Fitting an antibody to a Rha family transcriptional regulator

This site poses a problem of mixed chemistry: arginines and glutamates lie among leucines and methionines, mostly on helices, so a binder must cover greasy surface while accommodating charges of both signs. The target is a Rha family transcriptional regulator from Enterobacteriaceae, possibly a single domain of it, and the binder is an antibody Fv.

Target sequence: MMLSTEIRMTSSEIAELTGKKHKNVIADCRTVFEALNLQSADFSADYIDAQKEFILDRDLTMTLVMGYSIPLRHRVARRLRELESLRGAMGMRVFEEVAA

Starting design: VH: EVQLVESGAEVKKPGSSVKVSCKASGGKFRLYRITWVRQAPGQGLEWVGGFLSAYNIENYAQKFQGRVTITADESTSTAYMELTSLTSEDTAVYYCARGTMESALILGPWGQGTLVTVSS VL: DIQLTQSPSSLSASVGDRVTITCQASQDIIGYLNWYQQKPGKAPNLLIYDASKLQTGVPSRFRGSGSGTDFTFTISSLQPEDIATYYCQQGYEVSTTFGQGTRLEIK

Modelled complex:
């Protein structure tokens, strides 16, 4: 089981996975944040050409894609599960870095 | 269209090390896992390991633990595989392959292969 | 690790024949099985992923099916350029593994 360092997905990665335009994924993220009474600024990071992207934890990623078609949410869910599995197979290095 | 180009063939002595490069052209690099697979003469395909630079995640086959290191340079879109303490059993063609965004374990484009020959 | 056993290990067939290769996994891998073609002196080339999905640009005579532990790869009408070794590969675990390969020759 993976410990400590959580996989986080970016809005630009989600756009690439789903084939949606990045601006549309950003708009979807804002809808989720508003519905959950979260501040968009807390999830913002720098992106290309002084534009921003969002960084989402597992729960927010899944909340976002629940509104997408079954094939698209499955694609994002599969990616997230695989990233977590890859991280867990690495396990010892992640533990050592966090402990230091 | 993504193309993977590997470094040239190498002849090595037992006990030495080899470092093979794999340069990706076109498309994004950091979000795609690079996997290394080798094939000894007349034999099948054997997974060596993989690296996903966006998350700094390394995975190695148990057989190669302690002898292999896979790294990447995002600025040049180049992955590297270094194998140490070489023996004649390491003589093989070493391929790099790229995962998909959908799955890191579906091996899409492949490099042309790098022959590593280990002999005295 | 998940072991993949291909059958047969080799076969010869005539142009136009239907060719079938099977791959059996040592445990349930749902549908996360991929098929590759490798021609002599060349890198492997992905044909089918996730058991049945055809990679872009791959001729429709190639077909995959199966789930769980039993998977089948079929060439509906063998062509001369299909001379190759075919490998299955499980993409279920991080420690991915390949079948031993099936060498296909034309009579």
């Amino acid at each position: 089981m993976m410990l400590s360092t959580e996989i986080r997905m970016t809005s630009s990665e989600i756009a690439e996975l789903t084939g949606k335009k990045h601006k549309n994924v950003i708009a979807d993220c804002r809808t989720v944040f508003e519905a959950l009474n979260l501040q968009s600024a807390d999830f913002s990071a720098d992106y290309i050409d002084a534009q921003k992207e969002f960084i989402l934890d597992r729960d927010l990623t899944m909340t976002l894609v629940m509104g997408y078609s079954i094939p698209l949410r499955h694609r994002v869910a599969r990616r997230l599960r695989e990233l977590e599995s890859l991280r867990g197979a690495m396990g010892m290095r992640v533990f050592e870095e966090v402990a230091a | 269209e993504v193309q993977l180009v590997e470094s040239g063939a190498e002849v090595k002595k037992p006990g030495s090390s080899v470092k093979v490069s794999c340069k990706a052209s076109g498309g994004k690099f950091r979000l795609y896992r690079i996997t290394w697979v080798r094939q000894a003469p007349g034999q099948g395909l054997e997974w060596v390991g993989g690296f996903l630079s966006a998350y700094n995640i390394e995975n190695y086959a148990q057989k190669f633990q302690g002898r292999v290191t896979i790294t990447a340079d995002e600025s040049t879109s180049t992955a590297y595989m270094e194998l140490t303490s070489l023996t004649s059993e390491d003589t093989a063609v070493y391929y790099c392959a790229r995962g998909t965004m959908e799955s890191a374990l579906i091996l899409g484009p492949w490099g042309q292969g790098t022959l590593v020959t280990v002999s005295s | 690790d998940i072991q993949l056993t291909q059958s047969p290990s080799s076969l010869s067939a005539s142009v136009g024949d239907r060719v079938t290769i099977t791959c059996q996994a040592s445990q349930d891998i749902i549908g996360y099985l991929n098929w590759y073609q490798q021609k002599p002196g060349k890198a492997p080339n992905l044909l089918i992923y996730d058991a049945s999905k055809l990679q872009t640009g791959v001729p429709s005579r190639f077909r995959g099916s199966g789930s769980g532990t039993d998977f089948t790869f079929t060439i509906s009408s063998l062509q001369p350029e299909d001379i190759a070794t075919y490998y299955c590969q499980q993409g279920y675990e991080v420690s991915t593994t390949f079948g031993q390969g099936t060498r296909l020759e034309i009579k």

Heavy and light chain residues carry the prefixes H: and L:, target residues have none, and numbering is sequential along each chain. All structures and outcomes here are computed, and none has been confirmed by experiment. Each design is made from the best design so far and compared with it.

Q: What happens with arginine in place of H:Tyr55 and lysine in place of H:Met101?

A: The modelled interface deteriorates sharply. In CDR-H2, the tyrosine lies against Ile7 and Leu83 and hydrogen-bonds to Glu13 and the Arg8 backbone. In CDR-H3, the methionine touches Glu16, Leu17 and Arg79. Both new charges may suit these partly greasy spots badly, but no reliable pose emerges.

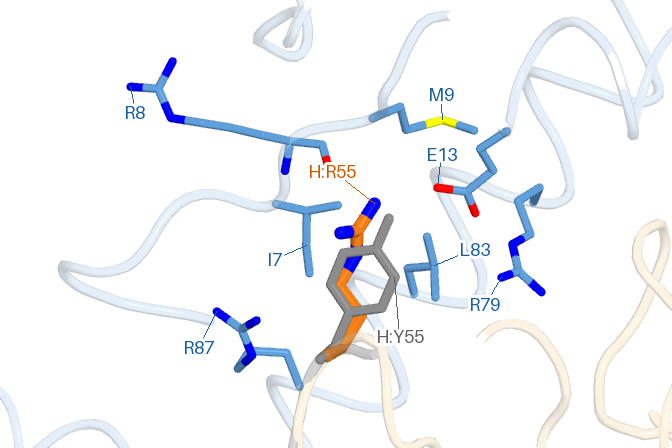
Arginine in place of H:Tyr55, overlaid on the earlier pose near Ile7, Glu13 and Leu83, with the old side chain gray, the new one orange and target residues blue. Dashes in these pictures mark polar contacts in a single prediction; a bond that most other predictions lack is treated as absent in the text.

Q: What about glutamine in place of H:Glu102 and glutamate in place of L:Val94?

A: This is a far poorer predicted binder, with no dependable pose. The first substitution removes a negative charge beside Arg75. The second puts one where valine, in CDR-L3, meets Ser85, Leu86 and Ala89. Either could be responsible.

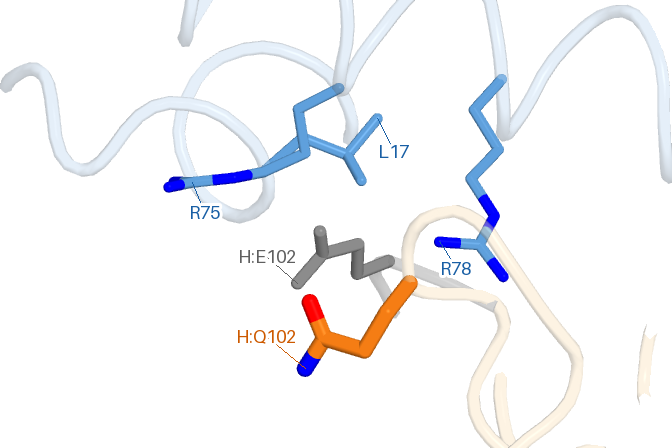
Glutamine in place of H:Glu102, overlaid on the earlier pose near Arg75 and Arg78.

Q: How does arginine in place of H:Tyr55 fare alone?

A: The modelled interface deteriorates severely, and the antibody cannot be placed with confidence. This substitution is therefore enough to do the damage. Arginine can donate hydrogen bonds, but probably cannot replace the ring between Ile7 and Leu83.

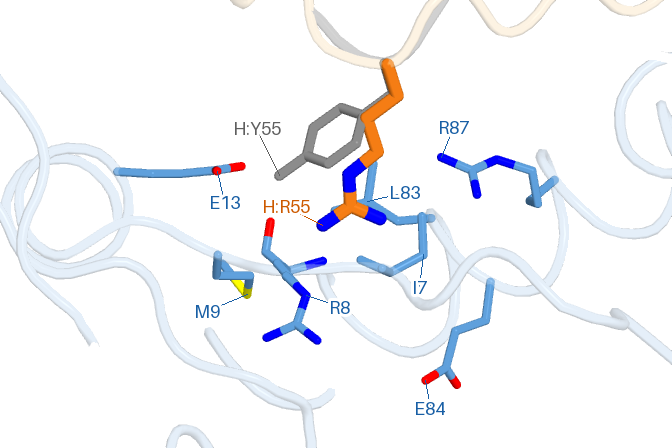
Arginine in place of H:Tyr55, overlaid on the earlier pose near Ile7, Arg8 and Leu83.

Q: And glutamine in place of H:Ile57 with asparagine in place of H:Met101?

A: The result is a much poorer predicted binder. The CDR-H2 isoleucine covers Leu86, Arg87 and Met90, while the methionine reaches Leu17. Polar amides plausibly serve these surfaces less well, though the pose is too uncertain to tell.

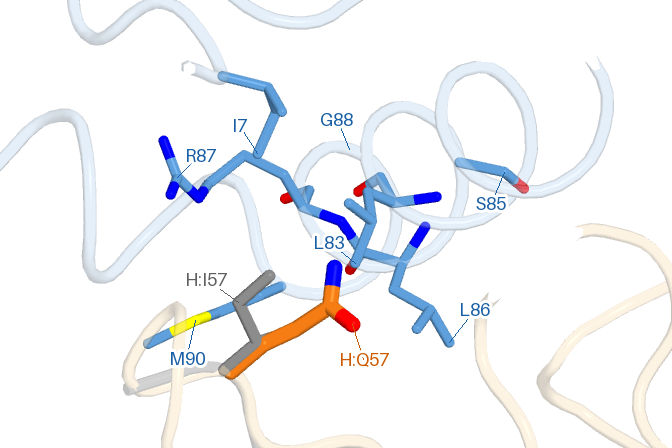
Glutamine in place of H:Ile57, overlaid on the earlier pose near Leu86, Arg87 and Met90.

Q: What follows from threonine in place of H:Leu52 and phenylalanine in place of H:Ile57?

A: The modelled interface deteriorates. Leucine grazes Leu83 and Leu86, whereas threonine makes no lasting contact. Phenylalanine keeps Leu86 and Met90 but lets go of Arg87. The pose shifts, and new contacts with Arg78, Arg79 and Arg81 apparently fail to offset the loss of H:Arg33 against Leu86 and of hydrogen bonds to the Arg8 and Leu86 backbones.

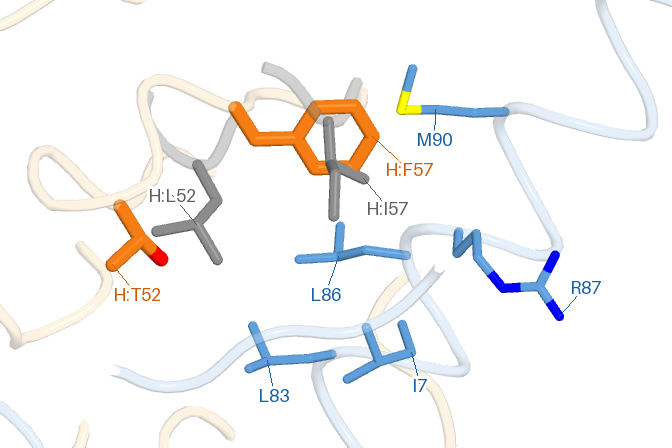
Phenylalanine in place of H:Ile57 and threonine in place of H:Leu52, with Leu83, Leu86 and Met90.

Q: What does asparagine in place of H:Lys28 do?

A: The modelled interface is essentially unchanged, and the substitution is not kept. A CDR-H1 salt bridge to Glu16 dwindles to a glancing contact, while H:Tyr55 gains a backbone hydrogen bond with Arg87 and H:Glu102 meets Arg78. The salt bridge seems dispensable.

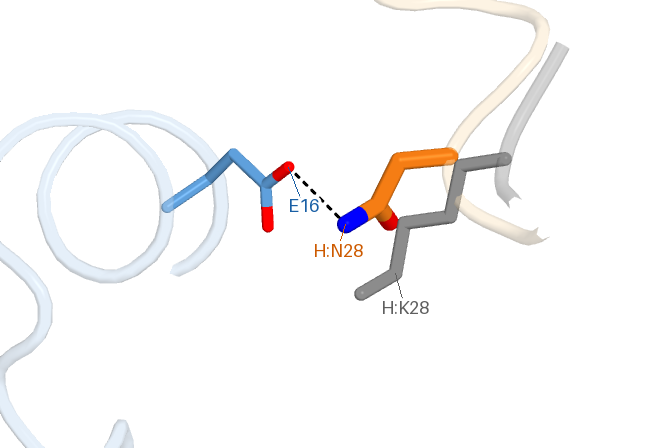
Asparagine in place of H:Lys28, beside Glu16.

Q: How about lysine in place of H:Ser103 and histidine in place of H:Leu105?

A: The design is a far poorer predicted binder and has no convincing pose. Both original CDR-H3 residues only brush Glu82, and the serine also skims Arg78, so lost contacts explain little.

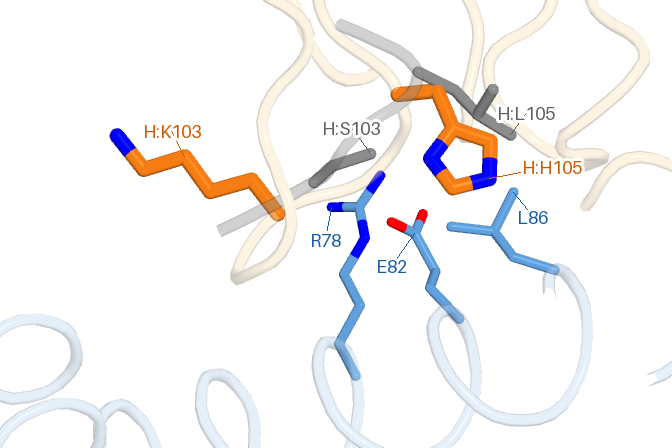
Lysine in place of H:Ser103 and histidine in place of H:Leu105, overlaid on the earlier pose near Arg78 and Glu82.

Q: What comes of tryptophan in place of H:Ile57 and threonine in place of L:Val94?

A: It is a poorer predicted binder. Tryptophan keeps the isoleucine's partners and adds Ile7 and Leu83, but threonine retains only Ala89. H:Glu102 gains Arg78, while L:Asp50 loses its salt bridge to that residue and H:Asn59 its bond to the Leu86 backbone. Wider contact at one position does not guarantee a better whole.

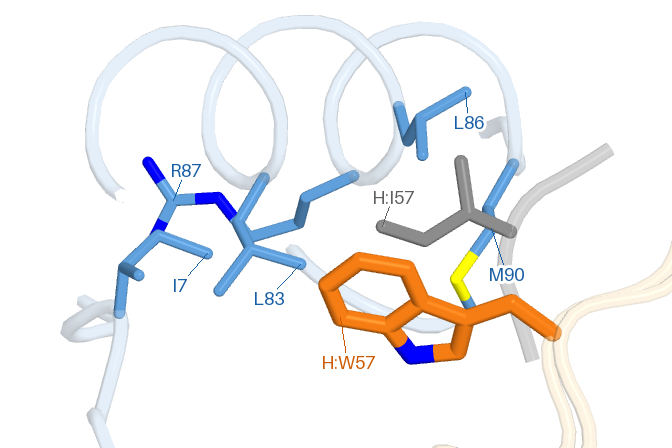
Tryptophan in place of H:Ile57, among Ile7, Leu83, Leu86 and Met90.

Q: What does lysine in place of H:Ser103 do by itself?

A: The modelled interface deteriorates drastically, leaving no trustworthy pose. Although Glu82 is nearby, a long cation may be crowded here or repelled by Arg75, Arg78 and Arg79.

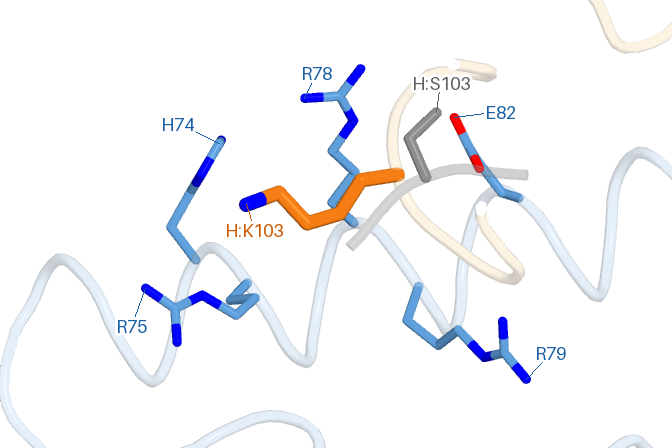
Lysine in place of H:Ser103, overlaid on the earlier pose near Arg75, Arg78, Arg79 and Glu82.

Q: What about asparagine in place of H:Lys28 together with proline in place of L:Val94?

A: The modelled interface improves, and both substitutions are carried forward. Asparagine now hydrogen-bonds to Glu16, replacing the salt bridge. Proline meets Ser85, Leu86 and Ala89 just as valine does, and may stiffen its loop. Since asparagine alone makes little difference, the gain probably comes from proline or the combination.

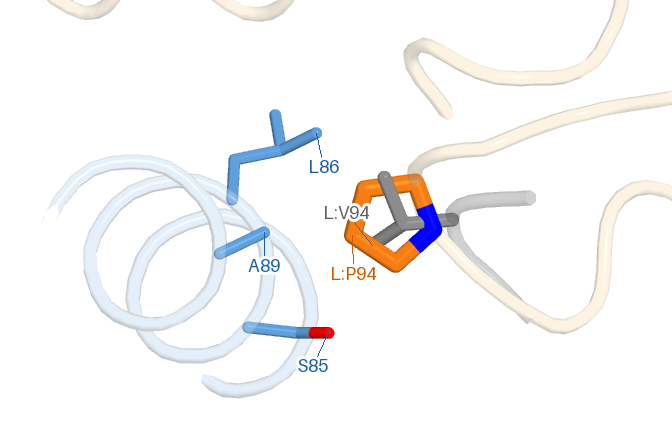
Proline in place of L:Val94, against Ser85, Leu86 and Ala89.

Q: How does tryptophan in place of H:Ile106 fare?

A: This is a much poorer predicted binder, without a reliable pose. The isoleucine scarcely reaches Arg78, so its contacts do not explain the result. The large ring might distort CDR-H3.

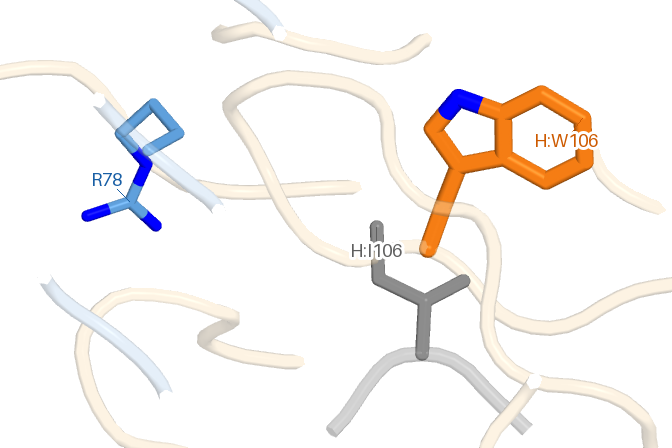
Tryptophan in place of H:Ile106, near Arg78.

Q: And glutamate in place of H:Ser103 with tryptophan in place of L:Tyr32?

A: The modelled interface deteriorates steeply, and the pose becomes uncertain. In the best design so far, the serine hydrogen-bonds to Glu82, which glutamate could repel. The CDR-L1 tyrosine rests against Arg78 and hydrogen-bonds to Arg81, an arrangement tryptophan may not reproduce.

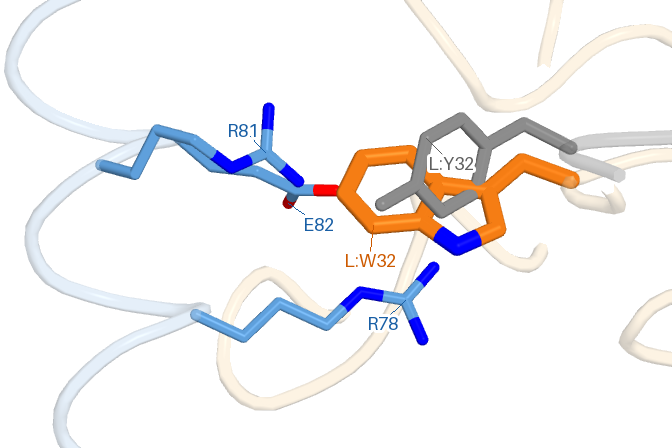
Tryptophan in place of L:Tyr32, overlaid on the earlier pose near Arg78 and Arg81.

Q: What is the effect of leucine in place of H:Ala104?

A: It gives a better predicted binder and is kept. The CDR-H3 backbone still hydrogen-bonds to Glu82, and the longer side chain now reaches Arg79 and Leu86, probably filling space that alanine leaves open. A backbone bond to Arg79 passes from H:Leu31 to H:Thr100, while H:Met101 loses Glu16 and L:Tyr32 its bond to Arg81.

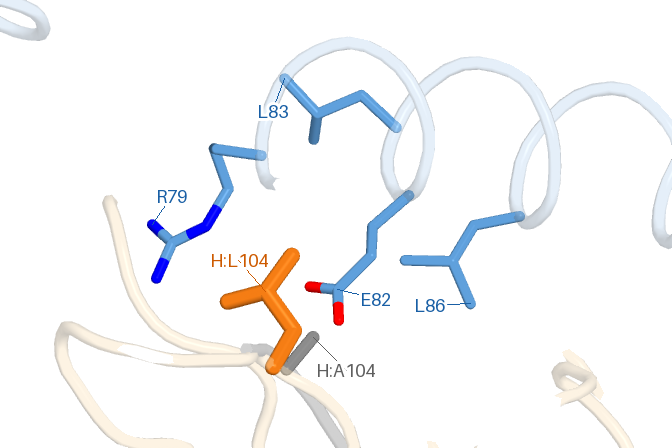
Leucine in place of H:Ala104, among Arg79, Glu82 and Leu86.

Q: What happens with serine in place of H:Thr100 and arginine in place of H:Leu105?

A: The modelled interface deteriorates greatly. Serine preserves the backbone bond to Arg79, and arginine leans on Glu82, without a salt bridge, where leucine only skims Glu82 and Leu86. Both H:Leu104 and H:Asn59 lose their hold on Leu86, which may account for the decline.

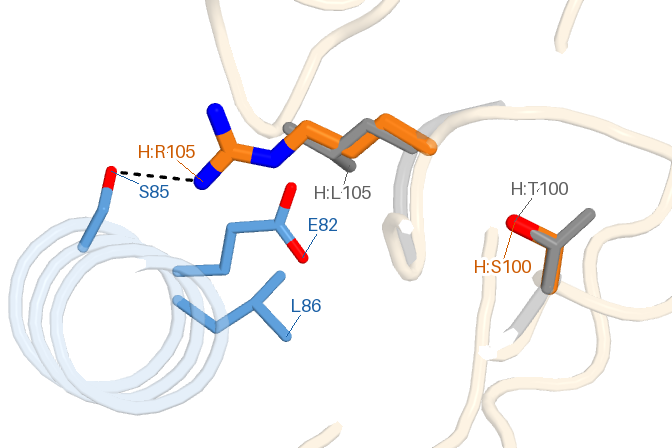
Arginine in place of H:Leu105 and serine in place of H:Thr100, with Glu82 and Leu86.

Q: What of lysine in place of H:Tyr55 and glycine in place of H:Leu105?

A: The outcome is a far poorer predicted binder with no settled pose. Lysine, like arginine, lacks the ring that meets Ile7, Glu13 and Leu83. Glycine gives up little contact but could loosen CDR-H3.

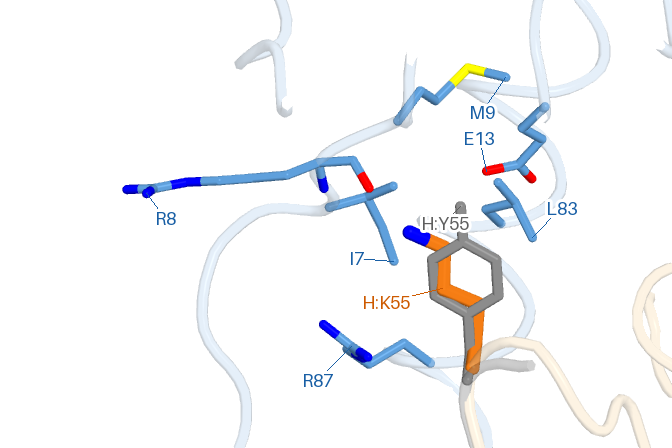
Lysine in place of H:Tyr55, overlaid on the earlier pose near Ile7, Glu13 and Leu83.

Q: How do aspartate in place of H:Asn28 and aspartate in place of H:Leu104 fare?

A: The modelled interface deteriorates heavily. H:Asp28 trades a faint contact with Glu16 for one with Tyr47. H:Asp104 keeps the backbone bond to Glu82 and forms a salt bridge with Arg79, but abandons Leu86 and brings its charge close to Glu82. Other backbone bonds rearrange, and H:Tyr55 loses Ile7. Repulsion and lost packing may outweigh the salt bridge.

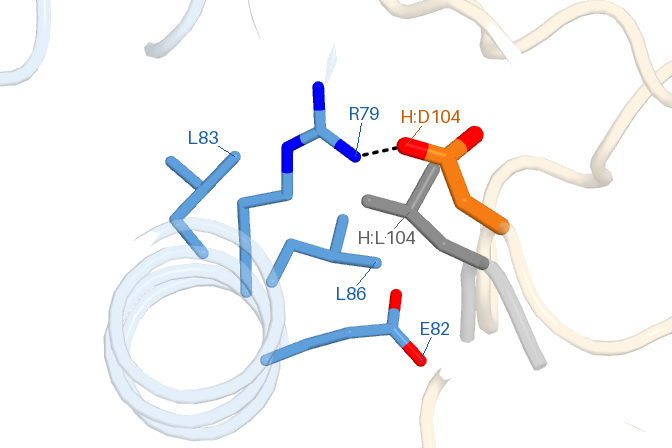
Aspartate in place of H:Leu104, among Arg79, Glu82 and Leu86.

The best design overall carries H:Asn28, H:Leu104 and L:Pro94. It is a far better predicted binder than the start, with a confidently modelled interface.

Final design: VH: EVQLVESGAEVKKPGSSVKVSCKASGGNFRLYRITWVRQAPGQGLEWVGGFLSAYNIENYAQKFQGRVTITADESTSTAYMELTSLTSEDTAVYYCARGTMESLLILGPWGQGTLVTVSS VL: DIQLTQSPSSLSASVGDRVTITCQASQDIIGYLNWYQQKPGKAPNLLIYDASKLQTGVPSRFRGSGSGTDFTFTISSLQPEDIATYYCQQGYEPSTTFGQGTRLEIK

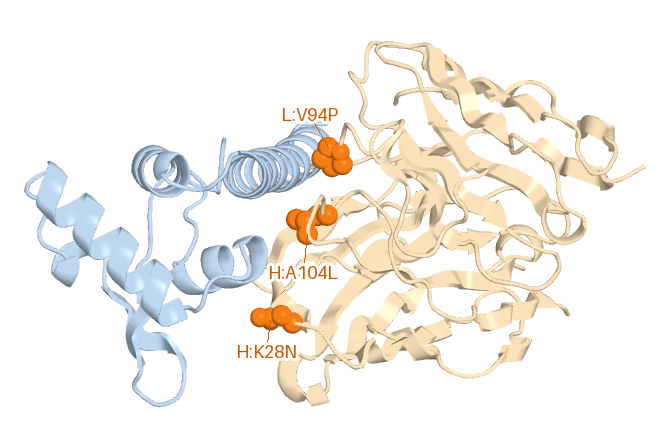
The final complex, with the target pale blue, the binder pale orange and side chains that differ from the start as orange spheres.

The predictions favor nonpolar cover around Leu86: leucine at H:104, isoleucine at H:57 and compact proline at L:94, supported by H:Arg33 and the bond from H:Asn59. They favor tyrosine at H:55, offering both a ring and hydrogen bonds, methionine at H:101 against Leu17, and small, polar serine at H:103 beside Glu82. The preferred model also pairs H:Glu102 with Arg75 and L:Asp50 with Arg78, holds Glu16 with H:Tyr32, and binds Arg79 and Glu82 through the CDR-H3 backbone.

They disfavor arginine at H:55, lysine at H:103 and tryptophan at H:106. Less certainly, since these come only in paired substitutions, they argue against aromatic rings at H:57, acids at H:103 or H:104, polar residues at H:101 or L:94, and replacing H:Leu105.